The target, a zinc ribbon domain-containing protein from Methylococcales: MERCPCCNARLAGAQFCPRCQADLGSVLGSEQFARHCLSKALQCWLADDRQLTNLALAKSIFLKQTPLALVFRDFIIRQQCENVLGLLEKKKYPEAKESLSLMRDLHPDDKFLTQLYRFTKYLLVKDIIKFSSCKPSESSMSSNPDSLPSSGISNC

The starting design, an 85-residue minibinder: SPEEEDARGENWERAQQILLQMISDLRAQAVRQLREIEAAGMGGAGRRAARRRRDQIRMLDSLYAYVLRAMAAHRREAARRRARR

Co-folded model of the target and the binder:
């Protein structure tokens, strides 16, 4: 941090602003922690853990909106949107909706994500209505028979 | 002020250089790990681990290229704003 966030004075590494006497320790700590969260997001991304990537990146941006985090966010969103488009081509609407929800939490102002989310919800609802109309009975068997605990009754 | 705008542009470019360096460091680590896996012999587990490292290198190269494009776009936008003044 080269300048005081309160009065824009040059700091030259000072913990207290020489002009307004602001204590900068909490601000410096927040910026350092934001950088740490960004590093964690990169590591999670390399480990192919998309949920942890998005969580760490959102935390980094919440602590401080750095140019580093914003560029990485845009890159991640572009990458995940291609995955979502693939899911939509395969008619996997619930999976696409969930992925888009996580991306919208990360970048709520992105107009393309908002459009794609609304379109995916429309397709999901249309698909549910079609499925319900085709079934002779709305049997709970189609939604449920995750086996009765096969190990017998109530032993877990 | 022009001085504040210039300082903000320099900070933005410096931050992107830091990101490029972080990507380069991670890539060098992945290359080192790949070489170690190849030297240890390529059983089934070794082949899967080597593939994972190659995938990571491709991911990092894609991100690096993206950051370079973002820097170039930022420079063009800054030059356009100076020309309008």
């Amino acid at each position: 941090m080269e300048r005081c966030p309160c009065c824009n004075a040059r700091l030259a590494g000072a913990q207290f602003c020489p002009r307004c006497q602001a204590d900068l320790g909490s601000v410096l700590g927040s910026e350092q922690f934001a950088r740490h969260c960004l590093s964690k997001a990169l590591q999670c991304w390399l480990a192919d853990d998309r949920q942890l990537t998005n969580l760490a990146l959102a935390k980094s941006i919440f602590l401080k909106q750095t140019p580093l985090a914003l560029v990485f966010r845009d890159f991640i969103i572009r990458q995940q949107c291609e995955n979502v488009l693939g899911l939509l081509e395969k008619k996997k609407y619930p999976e696409a909706k969930e992925s888009l929800s996580l991306m919208r939490d990360l970048h709520p102002d992105d107009k393309f994500l908002t459009q794609l989310y609304r379109f995916t919800k429309y397709l999901l609802v249309k698909d549910i209505i079609k499925f319900s109309s085709c079934k002779p009975s709305e049997s709970s068997m189609s939604s449920n028979p995750d086996s009765l605990p096969s190990s017998g009754i109530s032993n877990c | 002020s022009p001085e504040e705008e210039d300082a903000r542009g320099e900070n933005w470019e410096r931050a992107q250089q830091i990101l490029l360096q972080m990507i380069s460091d991670l890539r060098a680590q992945a290359v080192r790990q790949l070489r170690e896996i190849e030297a240890a012999g390529m059983g089934g587990a070794g082949r899967r681990a080597a593939r994972r490292r190659r995938d990571q290198i491709r991911m990092l190269d894609s991100l690096y290229a993206y950051v370079l494009r973002a820097m170039a776009a930022h420079r063009r936008e800054a030059a356009r704003r100076r020309a309008r003044r």

The site was a largely helical, hydrophobic surface with charged residues around it. From the binder's first helix, W12, A15, I18 and L19 covered target P67, L68 and V71, while L26 lay against target L42 and L46. From the second, Q56, M59, L60, L63 and Y66 ran across target W45, L46, F72, F75 and R78.

All structures and outcomes here were computed, and none was measured in an experiment. Each step made substitutions in the template, meaning the best design up to that point, and was compared with it.

Introduced into the starting design, I18E was a predicted improvement for binding. The isoleucine had rested on target L68, whereas the glutamate formed a salt bridge with target R35. Pairing with that positive charge was probably worth more than the hydrophobic contact. This variant became the template.

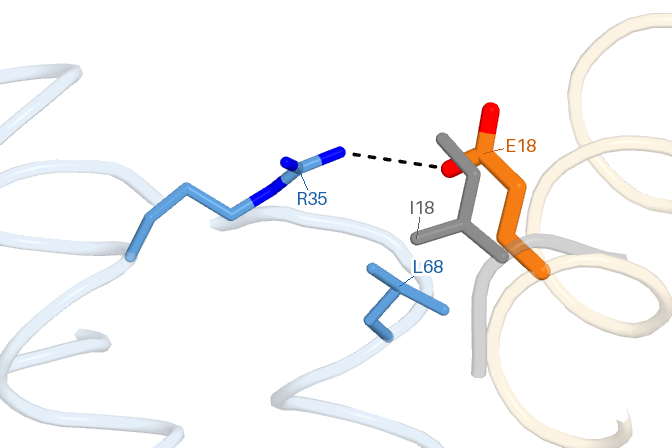
I18E beside target R35 and L68, with the old side chain in gray, the new one in orange and target residues in blue. In every panel, a dashed line is a polar contact in that particular model; only those that persist from model to model count as bonds in the text.

The binder carrying Y66E was predicted to underperform the template by a wide margin. The tyrosine had spread over target V71, D74 and F75. Glutamate kept only F75 of these and added a salt bridge to target R78, which apparently could not make up for the broad surface of an aromatic ring. Y66 stayed.

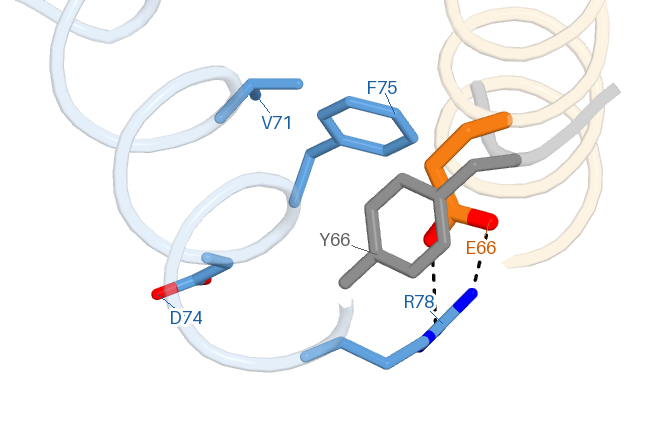
Y66E with target V71, D74, F75 and R78.

The next step was Q16L/D55K, and the modelled hold on the target was tighter. In the first helix, Q16 had only grazed target V71, and leucine settled against it. In the second, D55 had lacked a stable partner, and lysine made a salt bridge with target D48. Both the nonpolar match and the charge pairing were plausible gains, but neither was tried alone. Both were carried forward.

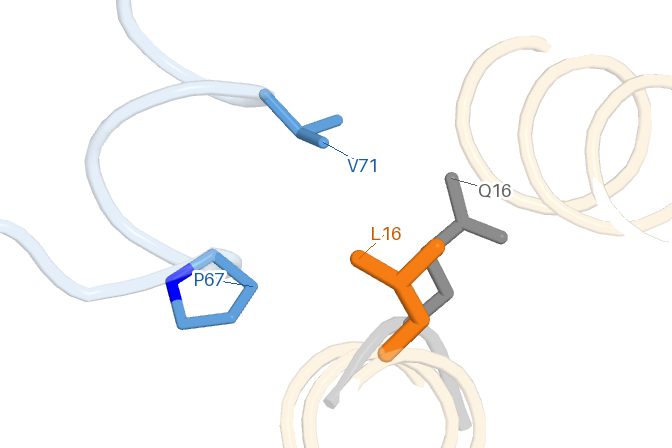
Q16L with target P67 and V71.

S1M/M59Q left the binder no more or less sticky in the prediction. Position 1, at the binder's N-terminus, made no lasting target contact with either side chain. Q59 lay against target W45 and L46, as methionine had, and added a hydrogen bond to the W45 backbone. Glutamine, also unbranched and of similar length, seemed an adequate stand-in. The template was unchanged.

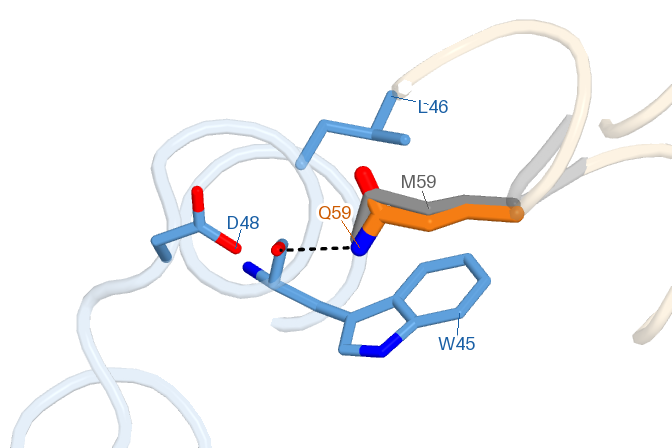
M59Q with target W45, L46 and D48.

L63F/Y66V sharply lowered the predicted affinity. F63 touched the same target residues as the leucine, W45, F72 and F75, while V66 kept target F75 and lost V71. The larger ring at 63 may have fitted poorly, or valine may have covered too little at 66. The step could not separate these explanations, and neither substitution was kept.

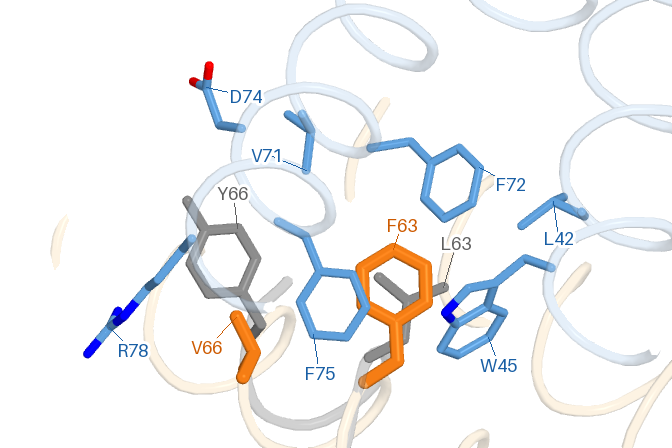
L63F/Y66V among target L42, W45, V71, F72, D74, F75 and R78.

The W12Q variant was expected to associate with the target about as readily as the template. Tryptophan, in the first helix, had leaned on target P67 and V71, and glutamine merely brushed them. This suggested that the large ring contributed little there. With no gain from the exchange, W12 remained.

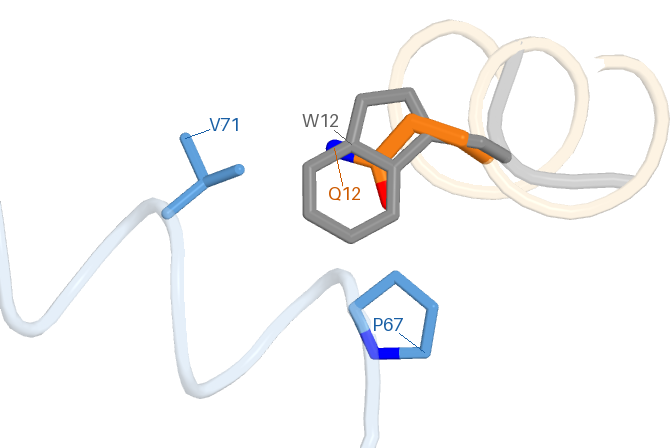
W12Q with target P67 and V71.

S24T was a neutral change for predicted binding and was not adopted. Neither serine nor threonine at this first-helix position engaged the target consistently, so the added methyl group presumably had nothing to act on.

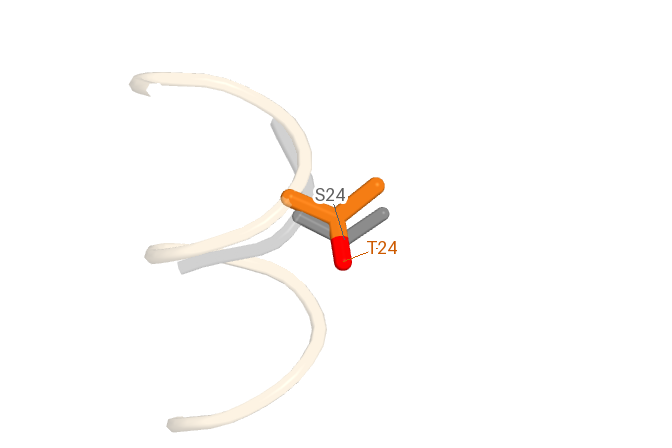
S24T, with no target residue near enough to be drawn.

With L60F, the binder fell far short of the template in computed binding. Leucine, in the second helix, had sat against target L46. The variant could not be placed reliably on the target, so its contacts were unknown. One possibility was that a rigid, larger ring did not fit the space leucine had filled. L60 was retained.

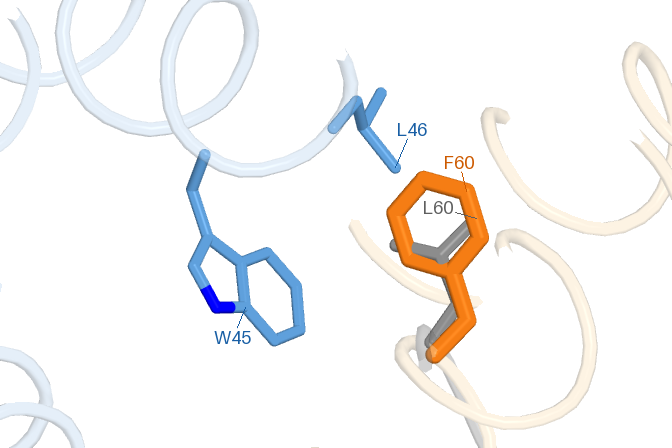
L60F with target W45 and L46.

After Y66A, the predicted hold was looser, and the template stood. Alanine still touched target F75 but no longer reached V71, and binder W12 also lost V71. Meanwhile binder S62 came against target F75, and binder A70 against V71. This partial cover by neighbours may explain why removing the ring cost less here than it had with glutamate.

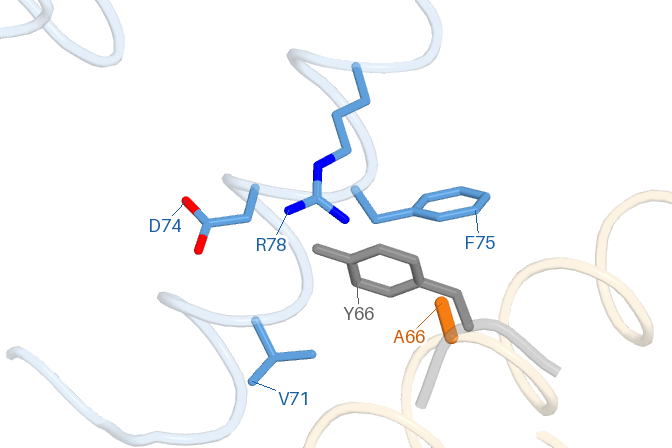
Y66A with target V71, D74, F75 and R78.

W12Y/A49G made the modelled binder about as sticky as before. Tyrosine took over the tryptophan's contacts with target P67 and V71, one aromatic ring replacing another. Position 49, in the second helix, had no regular partner on the target before or after. Neither substitution entered the template.

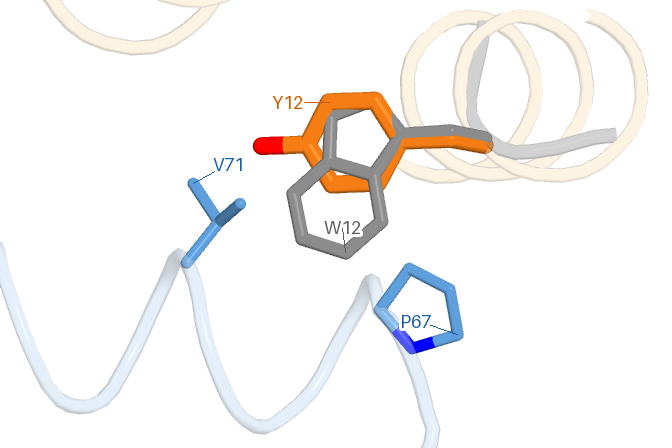
W12Y with target P67 and V71.

W12V/A15F lowered the expected affinity. V12 kept target P67 but lost V71, while F15 added target L68 to the alanine's contact with P67. Binder Y66 also picked up target D74. These contacts did not clearly explain the decline. Since glutamine had been tolerated at 12, the bulky F15 was a suspect, though valine's low helix propensity could also have mattered. The pair was dropped.

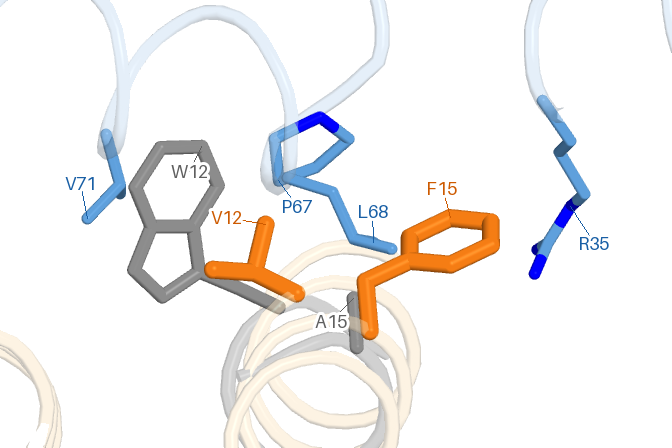
W12V/A15F with target R35, P67, L68 and V71.

The Y66M variant was predicted to associate far less readily than the template and was set aside. Like the other replacements at this position, methionine held on to target F75 and gave up V71. Hydrophobic character alone thus seemed insufficient, and the flat shape and reach of tyrosine probably mattered.

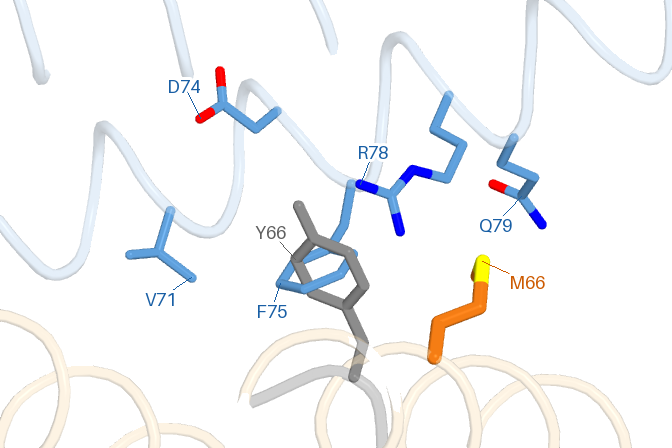
Y66M with target V71, D74, F75, R78 and Q79.

W12I/M59I was a large setback for predicted binding. In the template, W12 had contacted target P67 and V71, and M59 had lain across target W45 and L46. The variant yielded no trustworthy bound arrangement, so its contacts offered no explanation. Isoleucine branches next to the backbone and might have fitted badly at either position. Both substitutions were discarded.

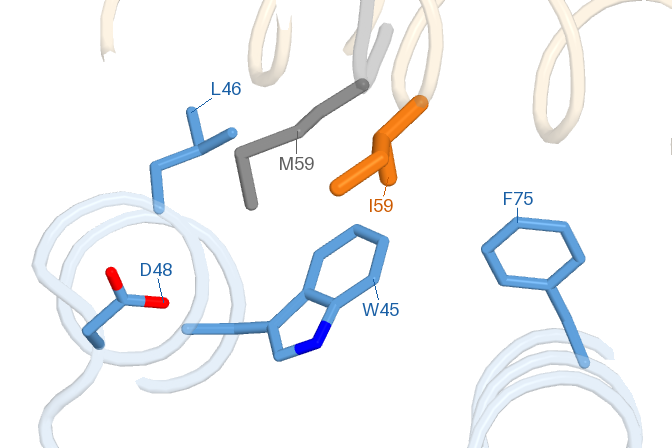
M59I, from W12I/M59I, with target W45, L46, D48 and F75.

The binder carrying A15M/Q56L greatly underperformed the template in modelled binding and did not replace it. A15 had touched target P67, while Q56 had rested on target L46 and hydrogen-bonded to its backbone. How the variant would sit on the target was uncertain. A leucine side chain cannot make that hydrogen bond, which offered one explanation, but a cost from M15 could not be excluded.

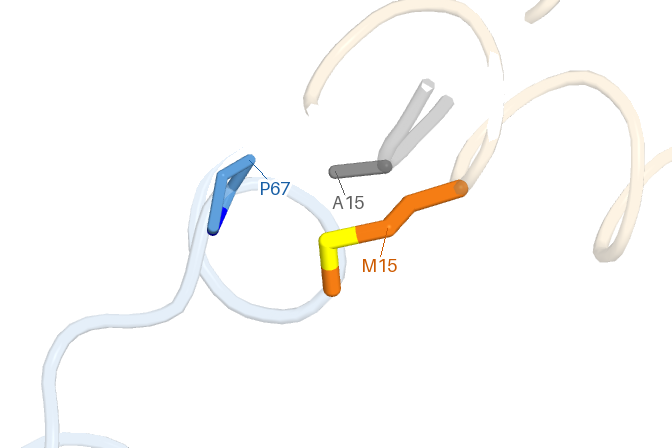
A15M with target P67.

With W12V/M59I, the computed hold was much looser, and the template again stood. No dependable structure showed what became of the W12 contacts with target P67 and V71, or the M59 contacts with target W45 and L46. Both variants containing I59 had fared very poorly, whereas Q59 had been tolerated, hinting that this position suited an unbranched chain. However, both also placed a beta-branched residue at 12, so the cause remained unresolved.

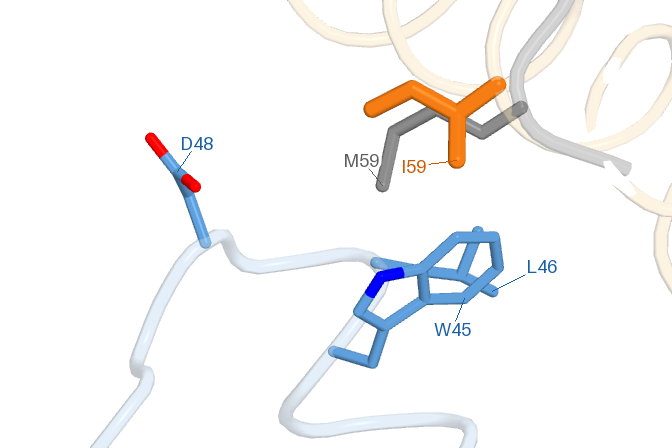
M59I, from W12V/M59I, with target W45, L46 and D48.

Q56Y rendered the binder far less sticky in the prediction. Tyrosine still lay against target L46, but the hydrogen bond to its backbone was gone. Elsewhere, binder M22 gained target L42, and binder E18 lost its salt bridge with target R35. The ring may have shifted the binder as well as removing a polar anchor. Q56 was kept.

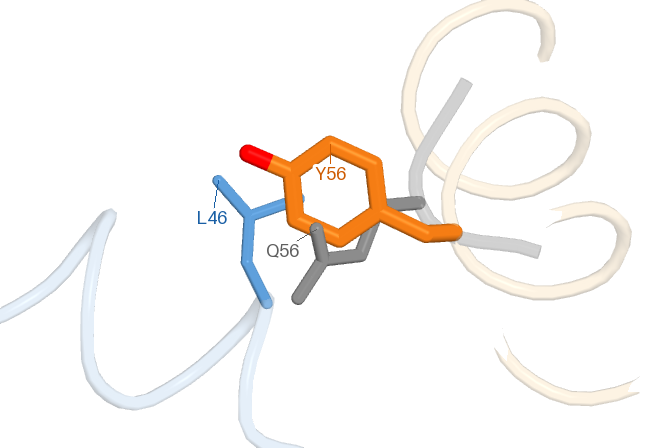
Q56Y with target L46.

A15Q raised the predicted affinity. Alanine had touched only target P67, while glutamine lay along P67 and L68 and hydrogen-bonded to target R35. Its methylene groups and amide tip seemed well suited to this border between nonpolar and charged surface. In addition, binder L16 gained target P67, binder E18 settled against R35, and binder Y66 hydrogen-bonded to target D74, although binder W12 lost target V71. The substitution was carried forward.

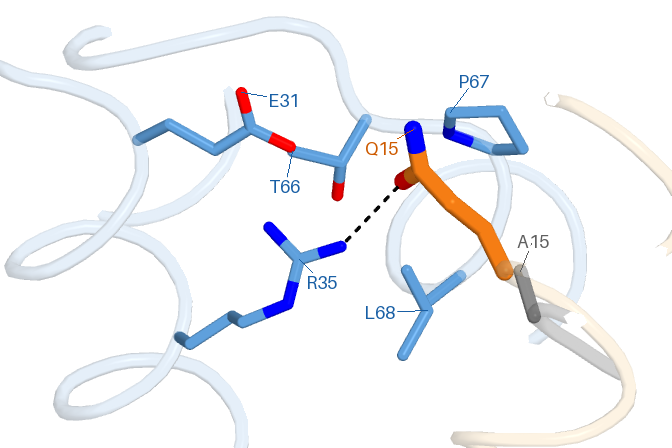
A15Q with target E31, R35, T66, P67 and L68.

The best design overall carried A15Q/Q16L/I18E/D55K. It was predicted to bind far better than the start, and its interface was modelled with confidence.

Its sequence: SPEEEDARGENWERQLQELLQMISDLRAQAVRQLREIEAAGMGGAGRRAARRRRKQIRMLDSLYAYVLRAMAAHRREAARRRARR

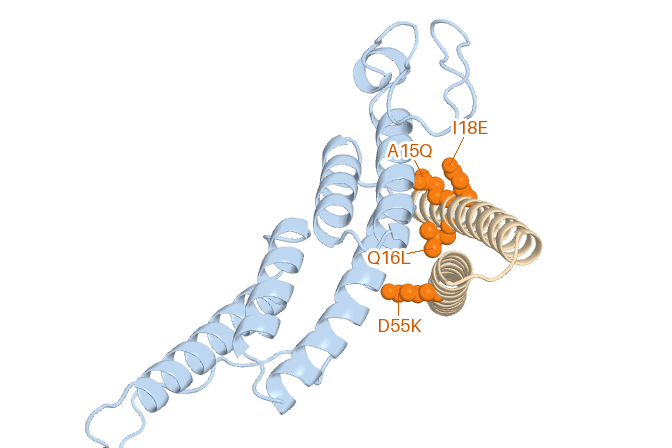
The whole final complex, with the target in pale blue, the binder in pale orange and the side chains of A15Q/Q16L/I18E/D55K as orange spheres.

Against this target, the predictions favored a hydrophobic centre with matched polar partners around it. On the binder's second helix, that meant glutamine at 56 for the backbone of target L46, leucine at 60 against the same residue, and tyrosine at 66 across target V71 and F75. Methionine or glutamine at 59 and leucine at 63 covered target W45 and its neighbours. On the first helix, glutamine at 15 and glutamate at 18 engaged target R35, while L19, M22 and L26, never varied, supplied nonpolar contacts. Leucine at 16, on target V71, and lysine at 55, opposite target D48, were favored as a pair. Binder positions 1, 24 and 49 tolerated the substitutions tried, and 12 accepted glutamine or tyrosine.

The predictions argued most clearly against replacing binder Y66 or putting an aromatic ring at 56 or 60. Isoleucine at 59, beta-branched residues at 12, leucine at 56, phenylalanine at 63 and large hydrophobic residues at 15 also warranted caution, although each was seen only alongside another substitution.